Biochemist: The target is a YbgC/FadM family acyl-CoA thioesterase from a Pseudomonadota bacterium.
Target sequence: MTNNFKYRIYFEDTDAGGIVYYANYLKFYERARTDFLRSKGISQQQLAIKENLGFVVRRCGIEYISSARLDDEIEVSVVIKEISFTIIKIYQEISIDKKILSTIEVDLVAIDTKKHSPKKISQNLKKLLNV
Starting binder, 68 residues: MNMTREEREAIAERLLDEAEALDEEGDEDIFNLMWAIADVDLDSTEAVLAQAEENRRVIARVIERRAQ

The two are predicted to dock like this:
């Protein structure tokens, strides 16, 4: 299992001039979190269907250090910093050949997908996340 | 009063359980309370105790409103 995922920058990810539009960095960070969960055997769709459990970004802080460009292959890391009773705090980096292009701190809140209110993270889910 | 992080988290978890027990569709007071609990600073004893006090005030208001 890995905590680092690779994505190719395609034309659709860029603005004029072939540079990734700043908001699309959040897309790549989210894809990496999804792939990380999948690598732990966790399907977000199945959590929603079977447990009425989902995650939303409550807040994030992103730094833009340098640009990614068309045809770059970026690496996106996922590091769980903390799991509380309802929040997962995650740190992620986007890099190319170990050069960091962006960093993010993300607070995910577990929610009930029908009520959209906070929900406790089960002990079973905490075990699957290796925490 | 100085608590461990584990003790602060146990308090916050209990506060969420108490609010959830009163959670009814369309009740914005309980919904907002549950989000405030999720946002509480678990590294601060003062913040957790303040949240517990806020829980008591909101719950009392909700119970009184429902009794009318």
């Amino acid at each position: 299992m890995t905590n680092n995922f690779k994505y190719r920058i395609y034309f659709e990810d860029t603005d004029a001039g072939g540079i990734v539009y700043y908001a699309n960095y959040l897309k790549f960070y989210e894809r990496a979190r999804t792939d990380f969960l999948r690598s732990k055997g966790i399907s977000q769709q199945q959590l929603a269907i079977k447990e009425n459990l989902g995650f939303v970004v409550r807040r994030c802080g992103i730094e833009y250090i340098s640009s990614a460009r068309l045809d770059d292959e970026i690496e996106v890391s996922v590091v769980i910093k903390e799991i509380s009773f309802t929040i997962i705090k995650i740190y992620q980096e986007i890099s190319i050949d170990k050069k960091i292009l962006s960093t993010i701190e993300v607070d995910l809140v577990a929610i009930d997908t029908k009520k959209h209110s906070p929900k406790k993270i089960s002990q079973n889910l905490k075990k699957l996340l290796n925490v | 009063m100085n608590m461990t992080r584990e003790e602060r988290e146990a308090i916050a978890e209990r506060l969420l359980d108490e609010a959830e027990a009163l959670d009814e569709e369309g009740d914005e007071d309980i919904f907002n309370l549950m989000w405030a609990i999720a946002d509480v600073d678990l590294d601060s004893t003062e913040a957790v105790l303040a949240q517990a006090e806020e829980n008591r005030r909101v719950i009392a208001r909700v119970i009184e409103r429902r009794a009318q």
None of these binders has been made or tested; the structures and the binding effects are all computed.

Biochemist: Round one is E13G + D17Q, both on the binder's first helix. Glu13 lies against the target's Phe85 and Lys120 and forms a salt bridge with Lys120; Asp17 forms a second one with the same lysine. What do these mutations do to the predicted strength of the complex?

Structural biologist: They weaken it, by prediction, so the start remains the running best. Gly13 has only slight contact with Phe85, while Gln17 still rests on Lys120. Both salt bridges are gone, and the likely reason is that neither glycine nor glutamine carries the negative charge that suits a lysine.

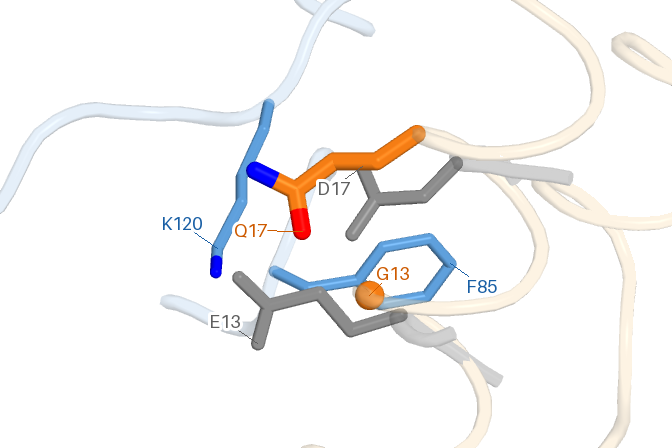
E13G + D17Q beside the target's Phe85 and Lys120, with the old side chains in gray, the new ones in orange and the target's residues in blue. Here and below, any dashes link polar atoms that lie close in one sampled model; the discussion ignores those that don't recur across predictions.

Biochemist: Round two, again on the start, is E9R + F31T. Glu9, on helix 1, packs against the target's Ser84 and Phe85 and hydrogen-bonds to the backbone of Phe85. Phe31, on helix 2, covers His116 and Ser117. What's the predicted binding outcome?

Structural biologist: A reduction, and the start stays in place. Arg9 hardly meets Ser84 and Phe85, and its hydrogen bond is lost. Thr31 makes only slight contact with His116 and Ser117, probably because it is much smaller than phenylalanine. Either change could contribute.

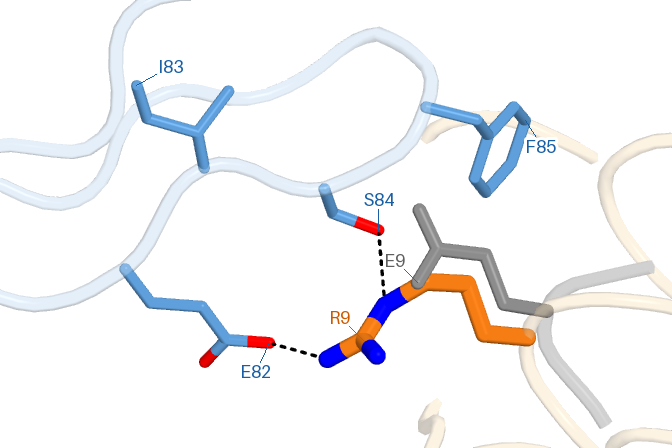
E9R near the target's Glu82, Ile83, Ser84 and Phe85.

Biochemist: Round three is D23L + F31M. Asp23, in the loop between the helices, forms a salt bridge with the target's Lys115, and Phe31 covers His116 and Ser117. In the computational model, do these mutations tighten or loosen the complex?

Structural biologist: They tighten it, so the pair is carried forward as the new running best. Leu23 gives up the salt bridge but still lies against Lys115, and Met31 keeps both of phenylalanine's contacts. Leu16 also gains contact with Pro118, while Trp35 loses its hydrogen bond to the backbone of His116. Perhaps nonpolar contact makes up for the lost charge pair, but the model can't divide the credit.

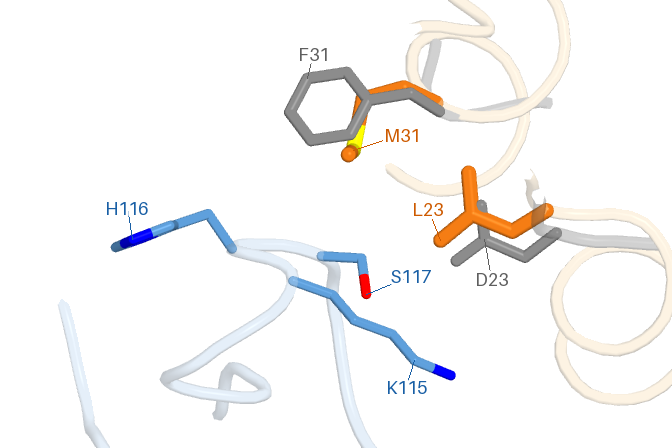
D23L + F31M near the target's Lys115, His116 and Ser117.

Biochemist: Round four adds A12P + E13Y to that. Ala12, on helix 1, sits on Phe85; Glu13 contacts Phe85 and Lys120 and holds the salt bridge with Lys120. What is the expected effect on strength?

Structural biologist: Weaker, so the running best is unchanged. Pro12 and Tyr13 touch the same target residues as before, but the salt bridge is missing and the binder's Leu42 comes away from Phe85. Tyrosine has no negative charge to offer Lys120, and proline tends to disturb a helix; either may be to blame.

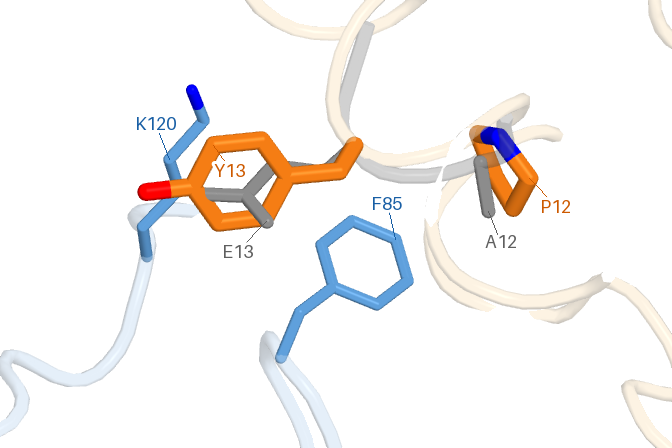
A12P + E13Y near the target's Phe85 and Lys120.

Biochemist: Round five is M34I + D39R, both on helix 2. Met34 packs against Ser117 and Pro118, and Asp39 forms salt bridges with the target's Arg58 and Arg59. What's the modelled binding outcome?

Structural biologist: A large reduction; the mutations are dropped. Ile34 keeps Pro118 but loses Ser117. Arg39 now lies against Arg58, like charge beside like charge, and that repulsion is the likeliest problem. Around them, Glu9 leaves Ser84, Leu16 leaves Pro118 and Trp35 leaves Arg58.

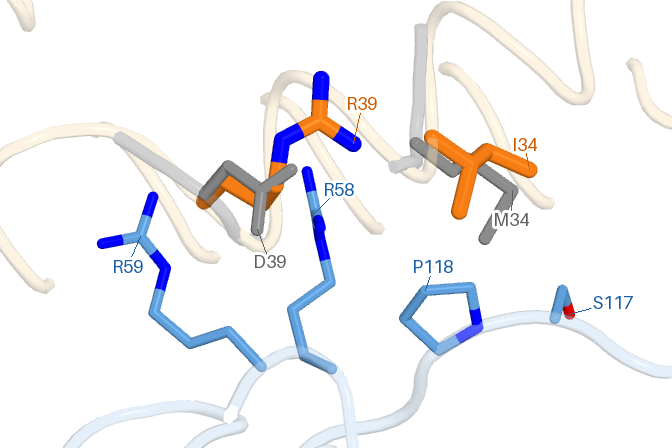
M34I + D39R near the target's Arg58, Arg59, Ser117 and Pro118.

Biochemist: Round six is E13I + A38D. Glu13 has its Phe85 and Lys120 contacts and the salt bridge; Ala38, on helix 2, packs on Pro118. Does the model show a tighter or a looser complex?

Structural biologist: A much looser one, so the running best stands. Ile13 keeps Phe85 but loses Lys120 altogether. Asp38 actually gains contacts: a salt bridge with Arg58, a hydrogen bond to Thr86, and packing on Val109 and Pro118. New polar contacts evidently don't guarantee a better prediction; one possible cost is placing a charge beside nonpolar Val109 and Pro118.

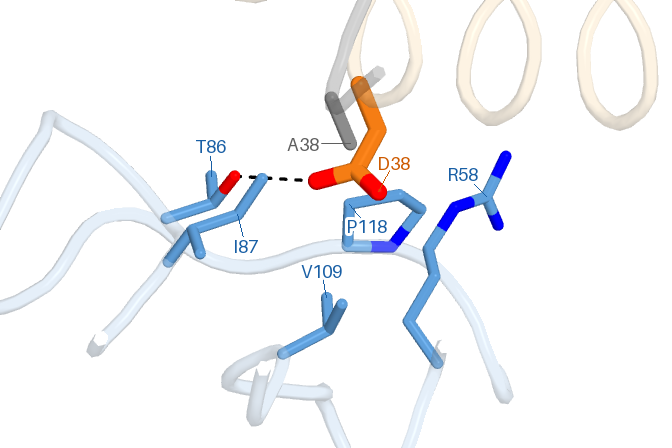
A38D near the target's Arg58, Thr86, Ile87, Val109 and Pro118.

Biochemist: Round seven is R5I + D39K. Arg5, early in helix 1, forms a salt bridge with the target's Glu82, and Asp39 pairs with Arg58 and Arg59. What happens to the predicted strength?

Structural biologist: It falls sharply, and neither mutation is kept. Ile5 has no lasting contact with the target, and Lys39 lies against Arg58 without any salt bridge. The likely reason is charge: isoleucine can't pair with Glu82, and lysine is positive where the target is already positive.

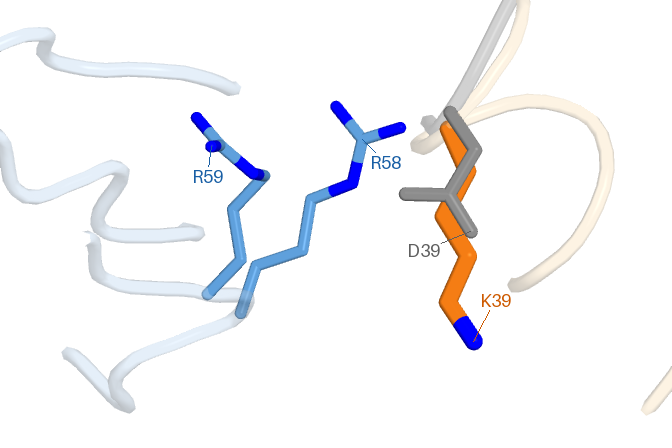
D39K near the target's Arg58 and Arg59.

Biochemist: Round eight is L16I + L42A. Leu16, on helix 1, packs against Phe85 and Pro118; Leu42, in the loop after helix 2, also reaches Phe85. What's the predicted outcome?

Structural biologist: A severe reduction, so the running best is retained. Ile16 touches the same two residues, but Ala42 has no steady contact, probably because its side chain is too short. Glu9 also loses Ser84 and Phe85, including its hydrogen bond. Those losses fit the result, though they don't show which mutation matters more.

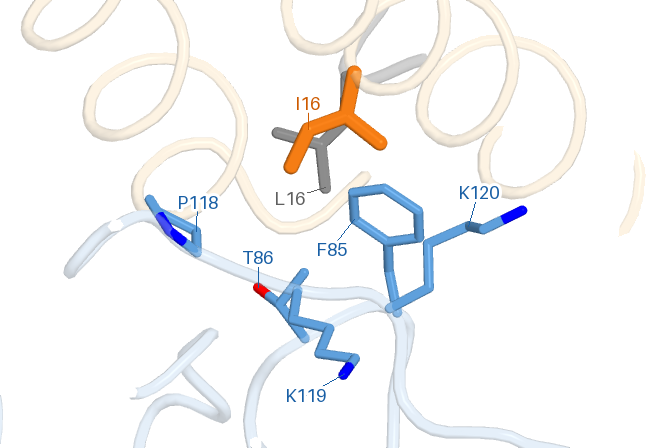
L16I near the target's Phe85, Thr86, Pro118, Lys119 and Lys120.

Biochemist: Round nine is I37T + D39Y, on helix 2. Ile37 packs on Phe85, and Asp39 holds its salt bridges with Arg58 and Arg59. Tighter or looser, according to the model?

Structural biologist: Looser, and the pair is set aside. Thr37 has little contact left with Phe85, while Tyr39 lies against Arg58 and Val109. Tyrosine gains surface but, being uncharged, can't replace the salt bridges, which may explain part of the loss.

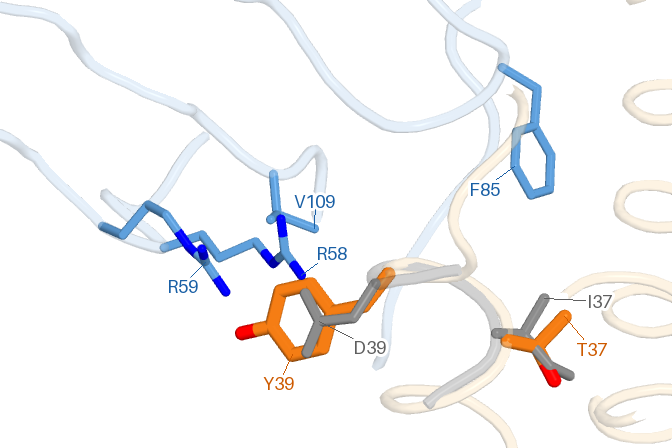
I37T + D39Y near the target's Arg58, Arg59, Phe85 and Val109.

Biochemist: Round ten is D17E + I37W. Asp17 forms its salt bridge with Lys120, and Ile37 packs on Phe85. What effect on strength is expected?

Structural biologist: A weaker complex, leaving the running best as it was. Glu17 preserves the salt bridge, but Trp37 barely meets Phe85 despite its size. Perhaps tryptophan is too bulky for this spot. Glu20 also ends up near Asp112, another negative charge.

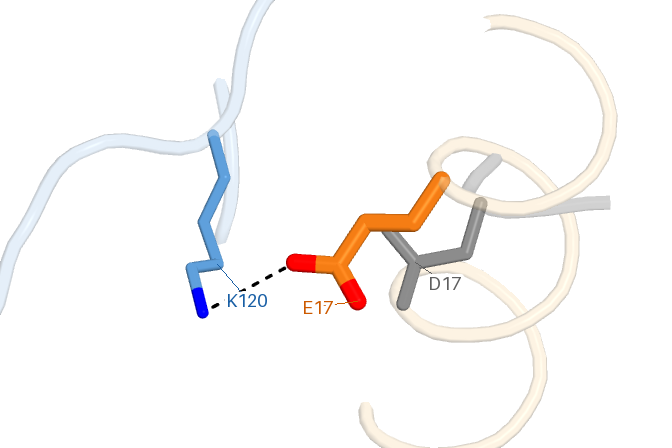
D17E near the target's Lys120.

Biochemist: Round eleven is M34V + D39E. Met34 contacts Ser117 and Pro118; Asp39 bridges to Arg58 and Arg59. What's the computed binding outcome?

Structural biologist: A reduction, so neither is adopted. Glu39 keeps both salt bridges and adds packing on Arg58 and Ile87. Val34, however, loses Ser117, probably because it is shorter than methionine. Glu13 also loses its salt bridge with Lys120, and Leu16 its contact with Pro118.

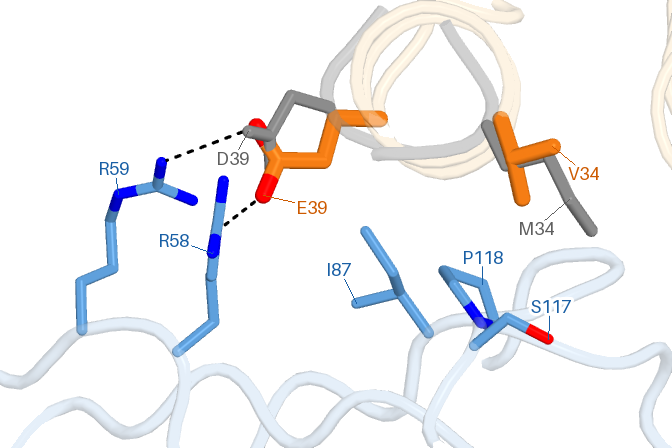
M34V + D39E near the target's Arg58, Arg59, Ile87, Ser117 and Pro118.

Biochemist: Round twelve is L16Y + W35E. Leu16 sits against Phe85 and Pro118. Trp35, on helix 2, covers Arg58, Val109, Ile111 and Pro118. Does the modelled complex tighten or loosen?

Structural biologist: It loosens drastically, and the running best holds. The model can't place this variant reliably, so there are no new contacts to interpret. A plausible reason is that glutamate, small and charged, is a poor substitute for tryptophan against valine, isoleucine and proline.

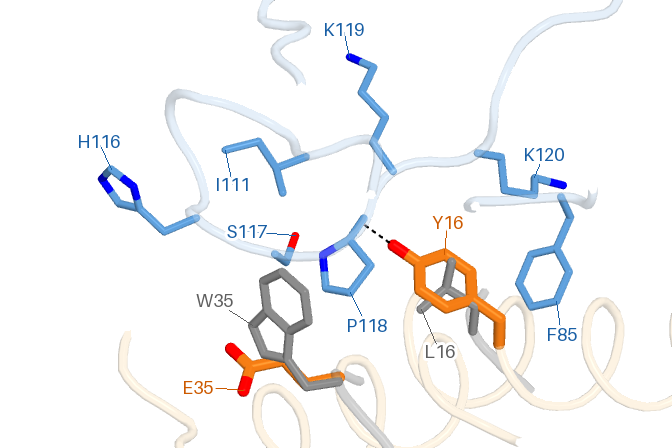
L16Y + W35E near the target's Phe85, Ile111, His116, Ser117, Pro118, Lys119 and Lys120.

Biochemist: Round thirteen is E9Y + A38Y. Glu9 packs on Ser84 and Phe85 and hydrogen-bonds to the backbone of Phe85; Ala38 packs on Pro118. How does the predicted strength change?

Structural biologist: It drops steeply, so both are discarded. Tyr9 hydrogen-bonds to Glu82 and touches Ser84 but loses Phe85. Tyr38 reaches Thr86, Val109 and Pro118 and hydrogen-bonds to the backbone of Lys119. Yet Leu16 leaves Pro118 and Ile37 leaves Phe85, perhaps because tyrosine is so much larger than alanine.

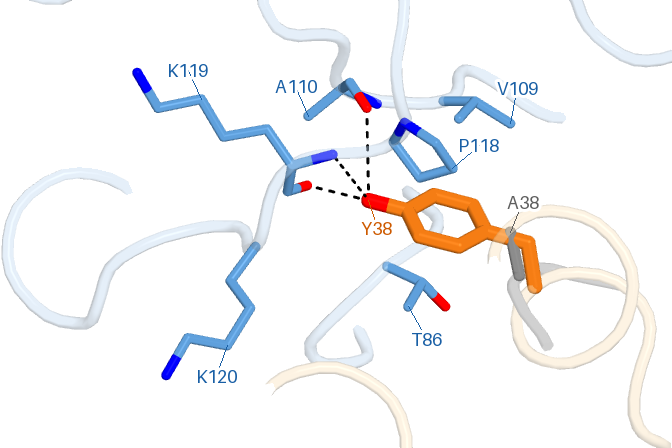
A38Y near the target's Thr86, Val109, Ala110, Pro118, Lys119 and Lys120.

Biochemist: Round fourteen is E9N + D17V, both on helix 1. Glu9 has the same contacts with Ser84 and Phe85, and Asp17 its salt bridge with Lys120. What's the binding outcome in the model?

Structural biologist: An improvement, so both join D23L + F31M in the new running best. Asn9 reproduces all of glutamate's contacts, including the hydrogen bond. Val17 scarcely touches Lys120, so that salt bridge seems dispensable here. Leu16 gains contact with Lys119, but Glu20 comes near Asp112, a like charge. The contacts don't fully explain the gain.

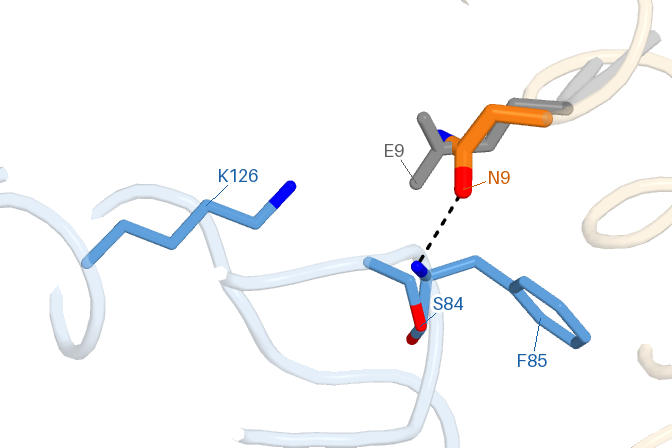
E9N near the target's Ser84, Phe85 and Lys126.

Biochemist: Round fifteen is R5L + N9D on that new background. Arg5 pairs with Glu82; Asn9 contacts Ser84 and Phe85 and hydrogen-bonds to the backbone of Phe85. Tighter or looser, by prediction?

Structural biologist: Far looser, and the running best is kept. Leu5 finds no steady partner, as expected of a side chain without charge facing Glu82. Asp9 loses Ser84 and the hydrogen bond, and only grazes Phe85. Both positions lose contacts, so the blame can't be assigned.

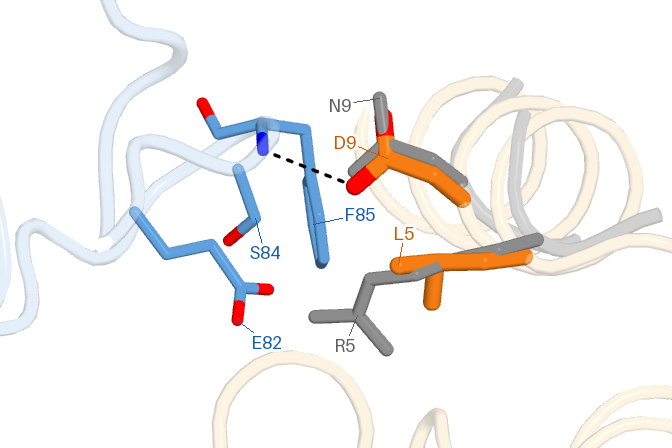
R5L + N9D near the target's Glu82, Ser84 and Phe85.

Biochemist: Round sixteen is E13A + A38E. Glu13 packs on Phe85 and Lys120 and bridges to Lys120, and Ala38 packs on Pro118. What is the predicted change in strength?

Structural biologist: A large loss, so neither is taken up. This variant has no dependable placement, which leaves its contacts unknown. Alanine certainly can't supply Glu13's charge, and that may be part of the reason.

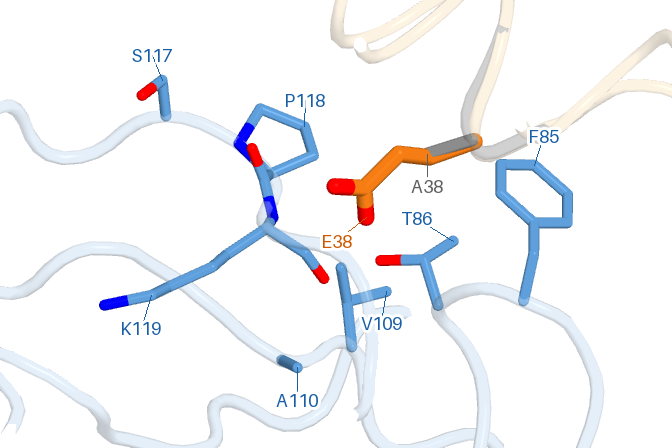
A38E, laid onto the earlier design's pose, near the target's Phe85, Thr86, Val109, Ala110, Ser117, Pro118 and Lys119.

Biochemist: Round seventeen is R5K + L16A. Arg5 pairs with Glu82, and Leu16 now touches Phe85, Pro118 and Lys119. What's the predicted outcome?

Structural biologist: A heavy reduction; the running best survives. Lys5 keeps the salt bridge, so suspicion falls on Ala16, which retains only Phe85. Asn9 and Ala12 lose their contacts with Phe85 too. Alanine is probably too small to fill leucine's place.

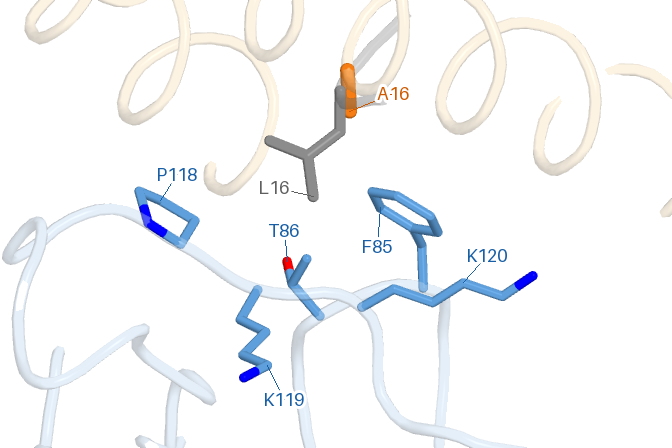
L16A near the target's Phe85, Thr86, Pro118, Lys119 and Lys120.

Biochemist: Which design is best overall?

Structural biologist: The one from round fourteen, carrying E9N + D17V + D23L + F31M. It is predicted to bind better than the start.
Best design: MNMTREERNAIAERLLVEAEALLEEGDEDIMNLMWAIADVDLDSTEAVLAQAEENRRVIARVIERRAQ

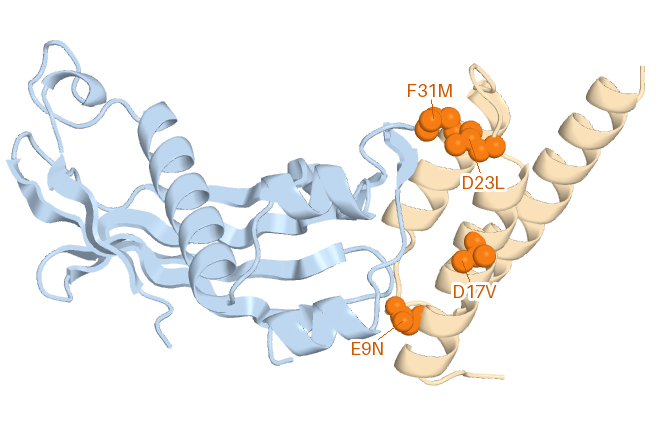
The whole complex, with the target in pale blue, the binder in pale orange and the side chains that differ from the start as orange spheres.

Biochemist: So what does this target want from a binder?

Structural biologist: The predictions favor a nonpolar core with charges matched around it. Phe85 is the hub, met by Asn9, Ala12, Glu13, Leu16, Ile37 and Leu42. Leucine is the best residue seen at 16; isoleucine, tyrosine and alanine all came in losing pairs. Trp35 and Met34 cover the patch around Pro118, and no replacement tried at either place helped.

Biochemist: And the charges?

Structural biologist: Keep a positive residue at 5 for Glu82, Glu13 for Lys120, and Asp39 for Arg58 and Arg59. Avoid lysine or arginine at 39. Not every charge pair is needed: the better designs do without those at 17 and 23. At 9, asparagine looks best, while arginine, tyrosine and aspartate appeared in weaker variants.

Biochemist: What about size?

Structural biologist: Keep 38 small: aspartate, glutamate and tyrosine all came with large predicted losses, even where contacts were gained. At 37, isoleucine fared better than threonine or tryptophan, and at 31 methionine is favored over threonine. Since every round changed two residues, these are leads for single-mutation tests, not settled rules.